Single substitutions in a nanobody directed at antibiotic biosynthesis monooxygenase

A helix-borne phenylalanine is the landmark of this site on antibiotic biosynthesis monooxygenase. Near it lie small aliphatic residues and a loop that leads through a glutamate into a strand. The binder is a nanobody (VHH). All structures and binding effects described here come from computation, and none has been measured in the laboratory.

Target sequence: MAKVGLFVRLEAKPGKEQAVADFLRGGLALVEQEPETTTWYGIQLGPSTFGIFDTFPDEAGRKAHLGGKVAEALFAHAPDLLAAEPTIEMVDVLASKGA

Starting nanobody sequence: DVQLVESGGGLVQPGGSLRLSCAASGRTSDIIGMGWFRQAPGKAREFVVAINYRDNTKDAVSLEGRFTISRDNAKNTVYLQINSLRPEDTAVYYCASSNRILIIRPLRPEDFQYWGQGTLVTVSS

In silico complex, binder last:
């Protein structure tokens, strides 16, 4: 059962909105290689505002994800794609359906 | 919330070195990155150096590598090592923390949510 999660906010540079969306779509392949990542959603919050919401069974799984390939790819592409520093919020999962 | 307390400021001679400390307390699990700023009399607050949760560091190019940040996770503390001190380094040095990754330049005060009260460094002959 997932007990903890991350909420990441991404603000795209003007003209980079589709590139951020594509980056998120491509992130699925990387995250499929992470056995401790229970759920992962690349999401769009507005025309230039995107996010990631993901969950883990425990803090060890979350730490592994934060040190993993998705994070590495984000660090590599963020300067070219994003208008502002990505934010990361540590969340507790209080309730869920499906996972 | 996060509380930050700087220490280690003082009077030093030109060419000397100084190490500042910043201890974090409170909701420290919310900290994604930390950094140092400084403010000289009559000037705007200036970015010095920052470190994120993956130990990536960014420094202000104008400071010529004389300022180095390090972190002790066991103590929730970051350090600022200042070498080859010059009179123009005289300033109040502020520690700051952020829920941002801190990888996009330039880093600005608005990228940080919590701030310490500052510690004064005076460089005089």
């Amino acid at each position: 059962m997932a007990k903890v999660g991350l909420f990441v906010r991404l603000e795209a540079k003007p003209g980079k909105e589709q590139a951020v969306a594509d980056f998120l779509r491509g992130g699925l392949a990387l995250v499929e290689q992470e056995p401790e990542t229970t759920t992962w959603y690349g999401i769009q919050l507005g025309p230039s505002t995107f996010g990631i919401f993901d969950t883990f069974p425990d803090e060890a799984g979350r730490k592994a994800h934060l040190g993993g390939k998705v994070a590495e790819a984000l660090f590599a592409h963020a300067p070219d794609l994003l208008a502002a520093e990505p934010t990361i919020e540590m969340v507790d999962v209080l309730a869920s359906k499906g996972a | 919330d996060v509380q930050l307390v700087e220490s280690g400021g003082g009077l030093v001679q030109p060419g000397g070195s100084l190490r500042l400390s910043c201890a974090a307390s409170g909701r420290t699990s919310d900290i994604i990155g930390m950094g140092w700023f400084r403010q000289a009399p009559g000037k705007a607050r200036e970015f010095v150096v920052a470190i994120n949760y993956r130990d990536n560091t960014k420094d202000a190019v104008s400071l010529e590598g004389r300022f180095t940040i390090s972190r002790d996770n066991a103590k929730n503390t970051v350090y600022l090592q200042i070498n080859s001190l010059r009179p123009e380094d005289t300033a109040v040095y502020y520690c700051a923390s952020s829920n941002r990754i801190l990888i996009i330049r330039p880093l600005r005060p608005e990228d940080f949510q919590y701030w310490g009260q500052g510690t004064l460094v005076t460089v005089s002959s």

Numbering runs sequentially along each chain, not by an antibody scheme. In the starting model, nanobody CDR2 meets the target's helical residues L66, G67 and F75, while CDR3 runs along target E85 to I88 and also reaches F75. Each round makes one substitution in the running best, initially the starting design.

Round 1. R54->Y alters a CDR2 arginine that hydrogen-bonds to the backbone of target L66 and G67 and lies against G67 and F75. The variant is annotated as lowering predicted affinity and is dropped. It cannot be placed reliably on the target, so its contacts are unknown. A rigid tyrosine probably cannot reproduce the way arginine's flexible chain delivers several hydrogen-bond donors to the backbone.

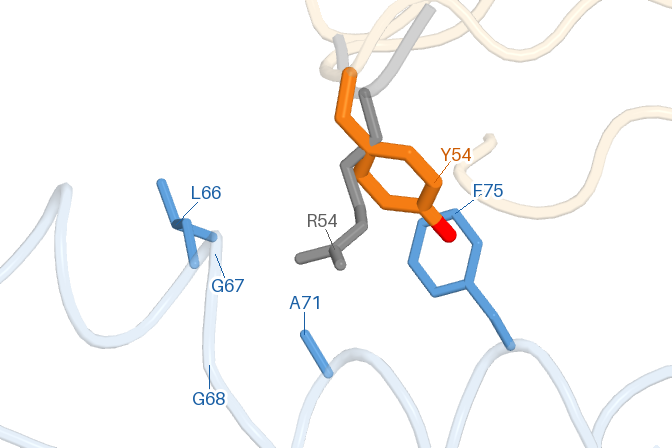
R54->Y, laid onto the earlier design's pose near target L66, G67 and F75, with the old side chain gray, the new one orange and target residues blue. Each close-up shows one of several predicted models, with close polar atoms joined by dashes; the text follows the consensus of the predictions, so the two can differ.

Round 2. I103->M changes a CDR3 isoleucine that rests on target F75 and hydrogen-bonds through its backbone to E85. The variant is expected to bind more weakly than the running best and is not kept. No dependable binding geometry emerges. Methionine is also hydrophobic, which suggests that isoleucine's compact, branched shape matters here.

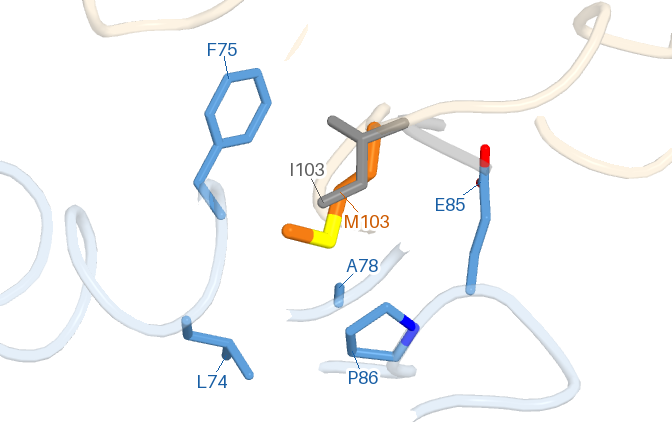
I103->M, with target L74, F75, A78 and E85.

Round 3. N99->D affects a CDR3 residue that shares a main-chain hydrogen bond with target I88. Swapping in aspartate leaves an about equally good binder by prediction, and N99 stays. The bond to I88 persists, and nanobody N52 gains contact with target F75. A backbone interaction can plausibly accommodate either of these similarly shaped side chains.

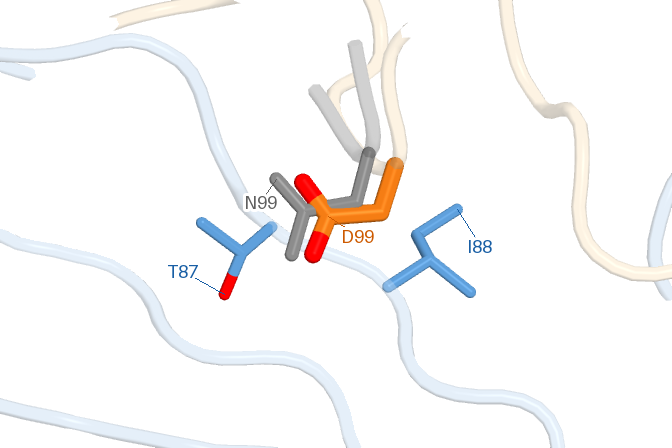
N99->D, with target T87 and I88.

Round 4. Y53->N replaces a CDR2 tyrosine that hydrogen-bonds to the target's L66 backbone and lies against L66 and F75. The computed direction of binding is downward, so tyrosine is retained. The variant's position on the target is uncertain. Asparagine is probably too short to make the same bond, and it offers little nonpolar surface.

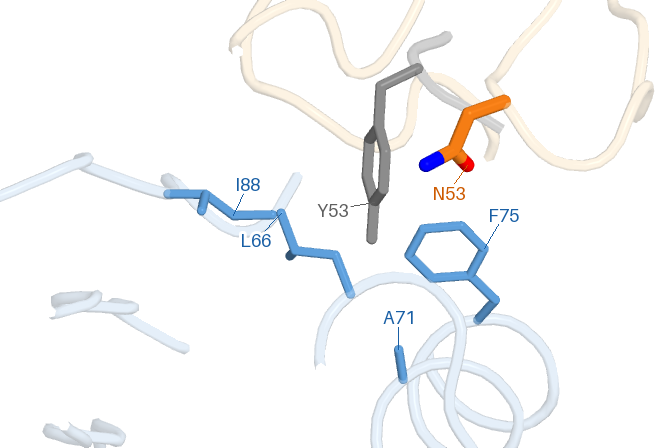
Y53->N, with target L66, A71 and F75.

Round 5. I103->R exchanges the isoleucine beside target F75 and E85 for a long, cationic residue. With arginine in place, predicted binding falls, and the substitution is discarded. The model settles on no trustworthy arrangement. Although E85 is acidic, it engages this position through the nanobody's backbone, and the side chain's place against F75 seems ill suited to a charge.

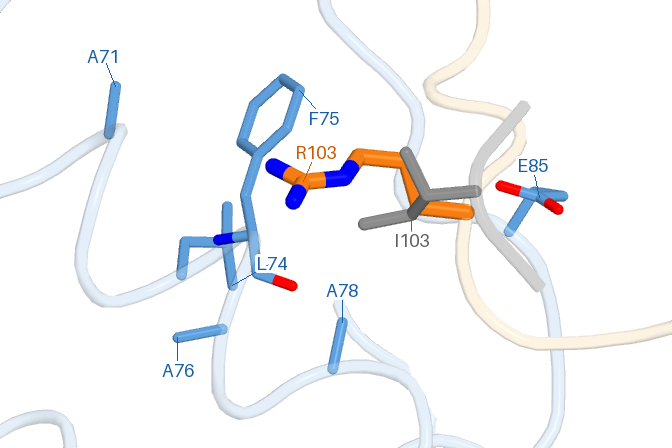
I103->R, laid onto the earlier design's pose near target F75, A78 and E85.

Round 6. I101->L alters a CDR3 residue that touches target F75, P86 and I88 and forms a main-chain hydrogen bond with P86. The model indicates improved binding, and the variant becomes the running best. Leucine keeps these interactions and also reaches target L74, while nanobody N52 meets F75. Moving the branch point one carbon outward appears to fit this hydrophobic patch more fully.

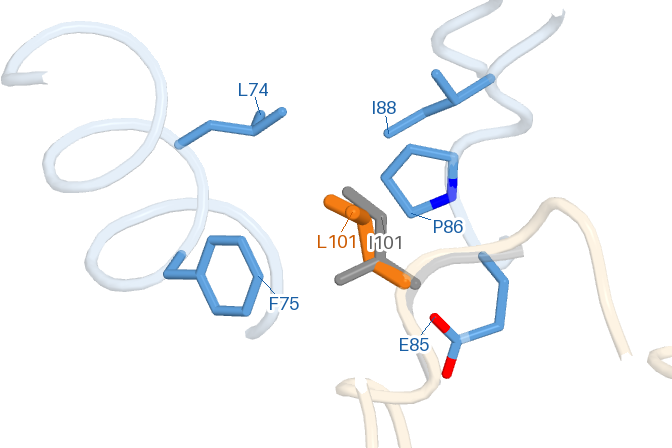
I101->L, with target L74, F75, P86 and I88.

Round 7. I104->G removes a CDR3 side chain that now contacts target L82, A84 and E85, at a position whose backbone hydrogen-bonds to E85. The variant is annotated as lowering predicted affinity and is set aside. Its binding mode is unresolved. Glycine gives up the nonpolar contact and may also loosen the loop that presents its backbone to E85.

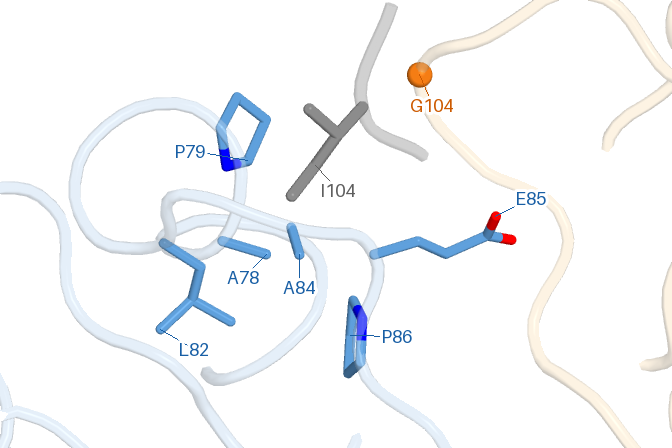
I104->G, with target L82, A84 and E85.

Round 8. L107->W enlarges a CDR3 residue that leans on target E85. Predicted binding is on par with the running best, which is unchanged. Tryptophan hydrogen-bonds to E85, nanobody I103 gains target L74 and P86, and I104 gains A78. However, nanobody L101 loses L74 and F75, and N56 loses F75, so the gains and losses may cancel.

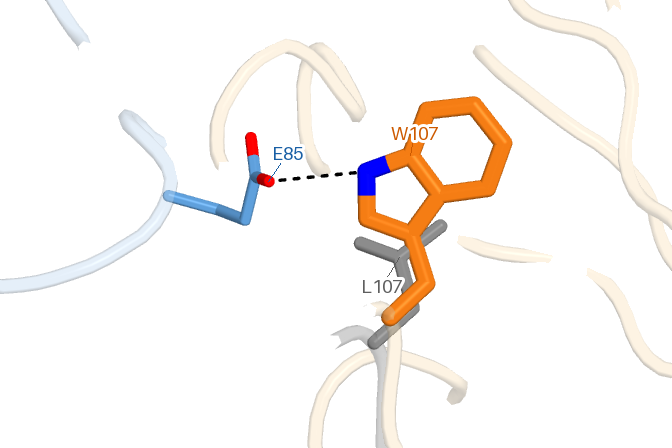
L107->W, with target E85.

Round 9. L107->I replaces the same leucine, next to target E85, with its isomer. The swap leaves predicted binding about as strong, and leucine stays. Isoleucine makes no lasting contact with the target. Nanobody I104 gains target P79 but loses A84, and I103 loses A78. The contact between position 107 and E85 seems to contribute little.

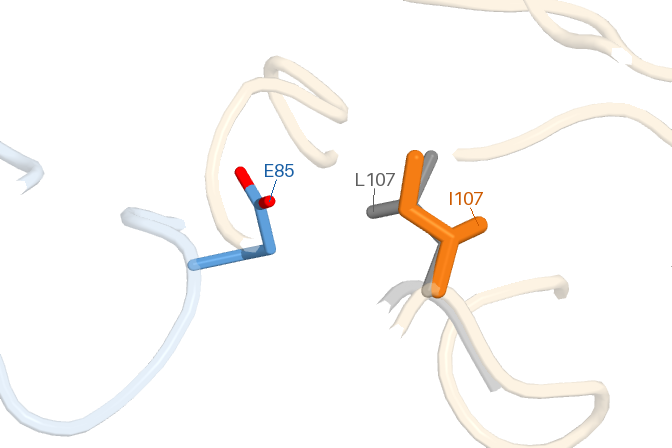
L107->I, with target E85.

Round 10. Q113->D changes a CDR3 glutamine that has no persistent contact with the target. The computed direction of binding is sharply upward, and the variant is carried forward with L101 as the running best. Aspartate also stays clear of the target; nanobody N99 gains target T87, and I104 loses A84. These small shifts do not explain the result, although an effect on CDR3 conformation or overall charge is conceivable.

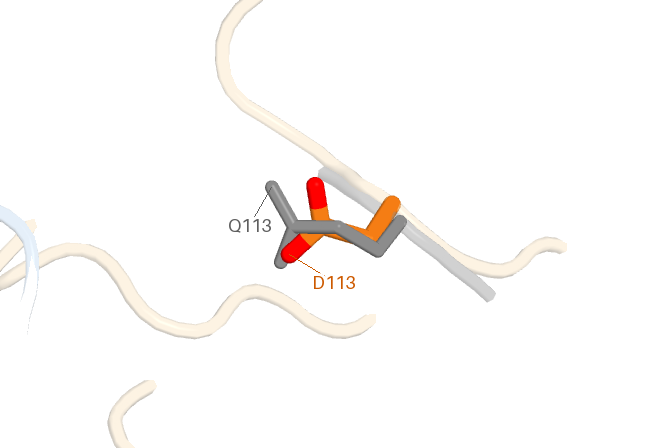
Q113->D, with no target residue close enough to be drawn.

Round 11. S29->H alters a CDR1 serine that only grazes target M90. With histidine in place, predicted binding stays about level, and serine is retained. Histidine likewise just brushes M90, and nanobody N99 loses target T87. The position is probably too peripheral for the larger side chain to matter.

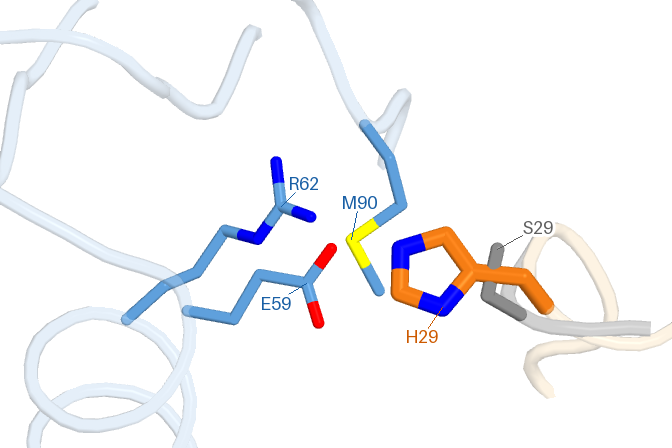
S29->H, with target E59, R62 and M90.

Round 12. Y53->F removes the hydroxyl from the tyrosine that hydrogen-bonds to the target's L66 backbone and touches L66 and F75. The model reports severely impaired binding, and the substitution is rejected. The ring still contacts both residues, but the hydrogen bond is gone. Nanobody N99 also loses target T87, and L107 loses E85. Since the side chains differ only by the hydroxyl, its bond is the likeliest cause.

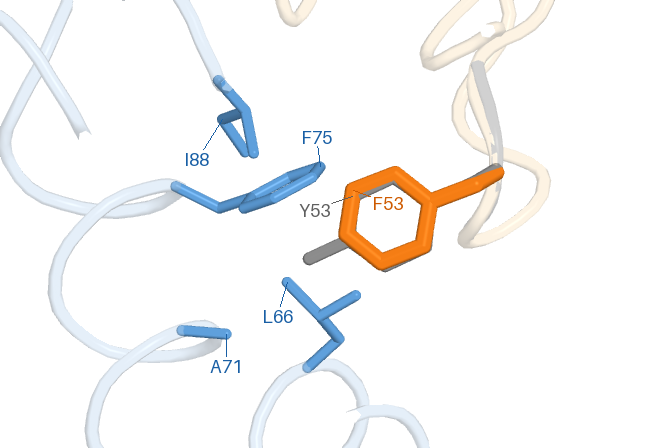
Y53->F, with target L66, A71 and F75.

Round 13. I103->N puts a small amide in place of the isoleucine, which now touches target F75 and A78 and bonds to E85 through its backbone. The variant is annotated as greatly lowering predicted affinity and is dropped. Asparagine keeps F75 and the E85 bond and adds a hydrogen bond to the F75 backbone, but loses A78. Nanobody L101 loses its bond to target P86, Y53 loses F75, and N99 loses T87. The new polar bond apparently cannot make up for the disturbed fit.

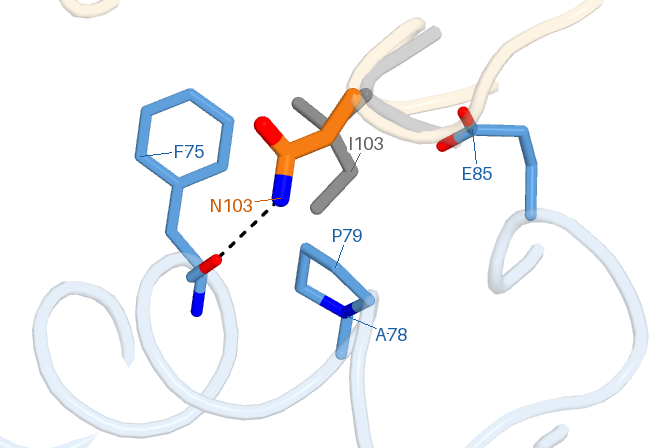
I103->N, with target F75, A78 and E85.

Round 14. I104->K replaces the isoleucine that touches target L82 and E85 and bonds to E85 through its backbone. The variant is expected to bind far more weakly than the running best and is not kept. Lysine retains that bond and contacts A84 and E85, but leaves L82 and shows no salt bridge. Nanobody L101 loses its bond to target P86, N99 loses T87, and L107 loses E85. A charged tip seems a poor match for this largely nonpolar surface.

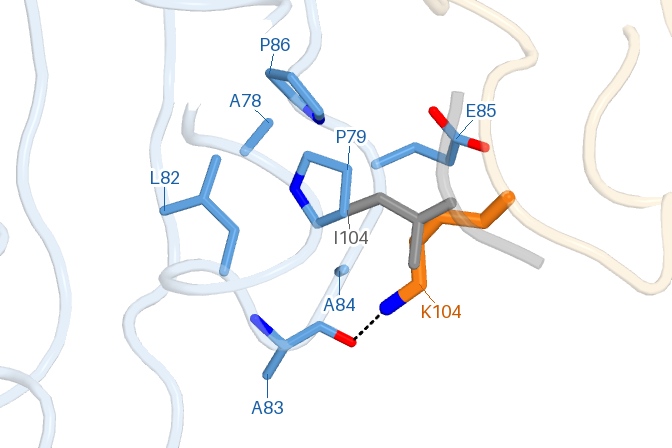
I104->K, with target L82, A84 and E85.

Round 15. Y53->L puts an aliphatic residue where tyrosine meets target L66 and F75 and bonds to the L66 backbone. Swapping in leucine gives a much weaker predicted binder, so Y53 stays. Leucine touches both residues but lacks the hydrogen bond. Nanobody R54, I103 and I104 gain target E72, P86 and A84, respectively, while N99 loses T87. Together with the asparagine and phenylalanine results, this suggests that the position needs both tyrosine's reach and its hydroxyl.

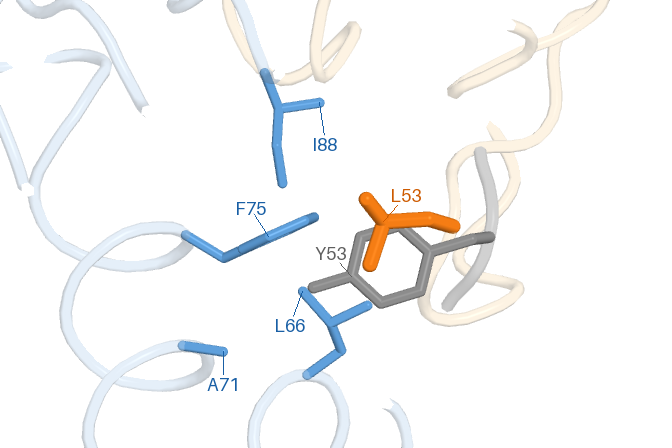
Y53->L, with target L66, A71 and F75.

Round 16. L102->F changes a CDR3 residue whose only steady interaction is a hydrogen bond from its backbone to target E85. The computed direction of binding is steeply downward, and leucine is retained. That bond survives, and nanobody I104 even gains target A84. The contacts do not account for the decline; the ring might disturb the loop itself.

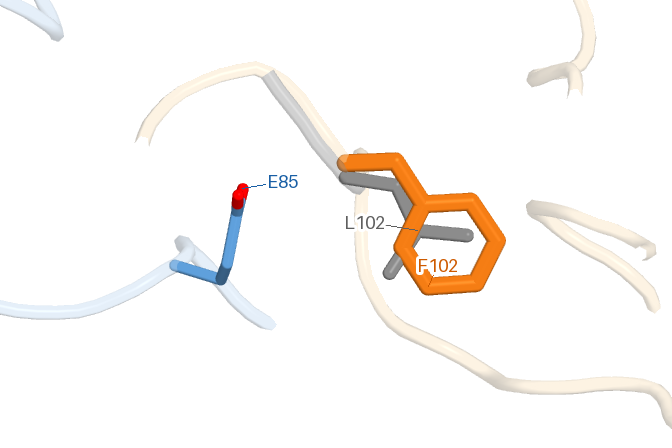
L102->F, with target E85.

Round 17. I103->K introduces a flexible cation where isoleucine touches target F75 and A78 and its backbone bonds to E85. With lysine in place, predicted binding falls steeply, and the variant is discarded. No reliable model of the complex results. Like methionine, arginine and asparagine, lysine lacks the compact, branched hydrocarbon that this spot appears to need.

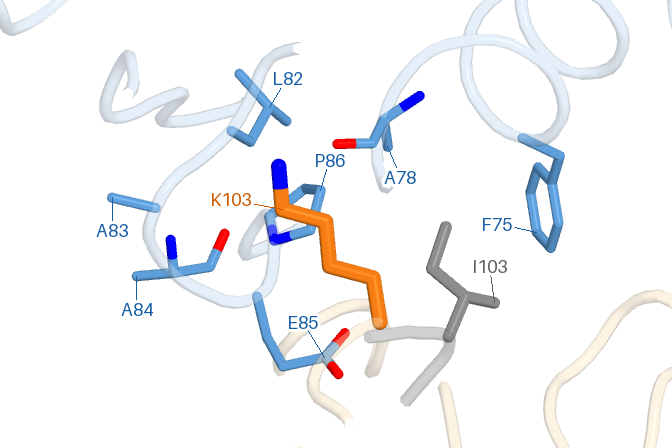
I103->K, laid onto the earlier design's pose near target F75, A78 and E85.

Round 18. I104->L rearranges the branching of the side chain that touches target L82 and E85, at a position bonded to E85 through its backbone. The model indicates improved binding, and L104 joins L101 and D113 in the running best. Leucine preserves the existing interactions and adds target A78, P79 and A84. Its forked end probably covers the nonpolar surface between helix and loop better, which glycine and lysine cannot do.

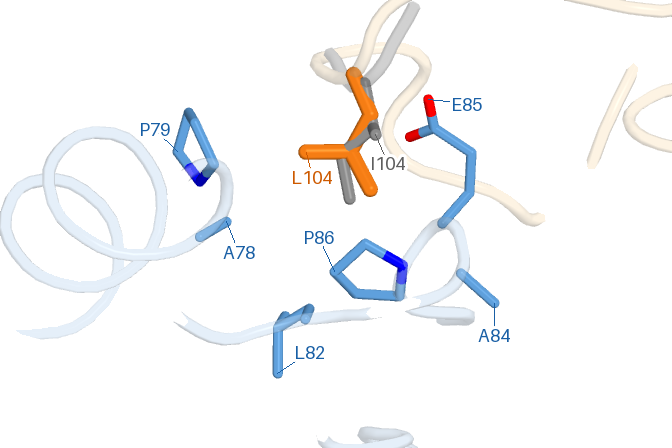
I104->L, with target A78, P79, L82, A84 and E85.

Round 19. L104->G removes the leucine side chain lying against target A78, P79, L82, A84 and E85. The variant is annotated as greatly lowering predicted affinity, and leucine stays. Only the backbone bond to E85 remains at this position. Nanobody L101 loses its bond to target P86, and L107 loses E85. The side chain thus seems both to cover the target and to steady the neighboring part of CDR3.

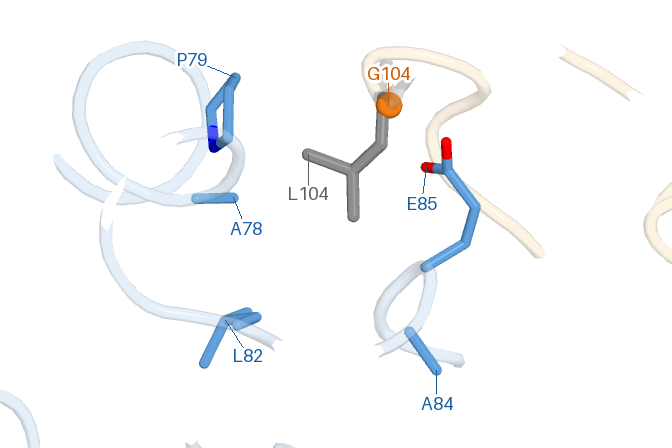
L104->G, with target A78, P79, L82, A84 and E85.

The best design overall is that of round 18, carrying I101->L, Q113->D and I104->L. It is predicted to bind far better than the starting design, and its interface is modelled with confidence.

Final nanobody sequence: DVQLVESGGGLVQPGGSLRLSCAASGRTSDIIGMGWFRQAPGKAREFVVAINYRDNTKDAVSLEGRFTISRDNAKNTVYLQINSLRPEDTAVYYCASSNRLLILRPLRPEDFDYWGQGTLVTVSS

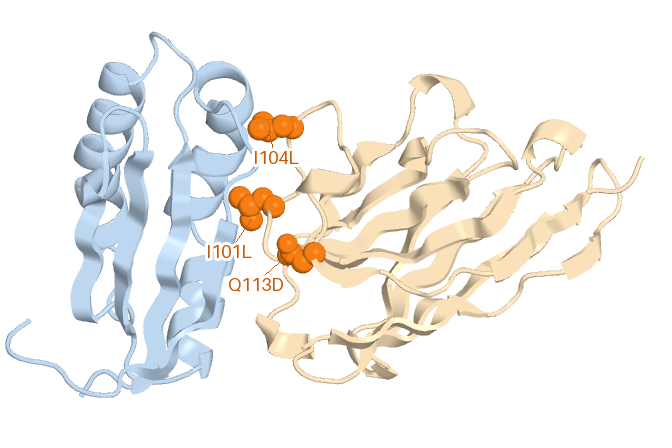
The final complex, with the target pale blue, the nanobody pale orange and the side chains that differ from the start as orange spheres.

For this target, the predictions favor a binder that surrounds F75 with nonpolar contacts and secures them with hydrogen bonds involving the backbone. In nanobody CDR2, they favor tyrosine at 53 and arginine at 54, which bond to the main chain of the target helix. In CDR3, positions 99 and 101 pair with the backbone of target I88 and P86, and the backbone of 102 to 104 holds E85. The preferred side chains are branched and aliphatic: leucine at 101 against target L74, F75, P86 and I88, isoleucine at 103 against F75 and A78, and leucine at 104 across A78, P79, L82 and A84. Aspartate at 113 is strongly favored, for reasons the contacts leave open.

Nanobody positions 29, 99 and 107 tolerate the substitutions tried, without predicted gain. The predictions argue against losing the tyrosine hydroxyl at 53 and against tyrosine at 54, phenylalanine at 102, methionine or asparagine at 103, and glycine at 104. They also disfavor positive charges at 103 and 104, despite the nearness of target E85.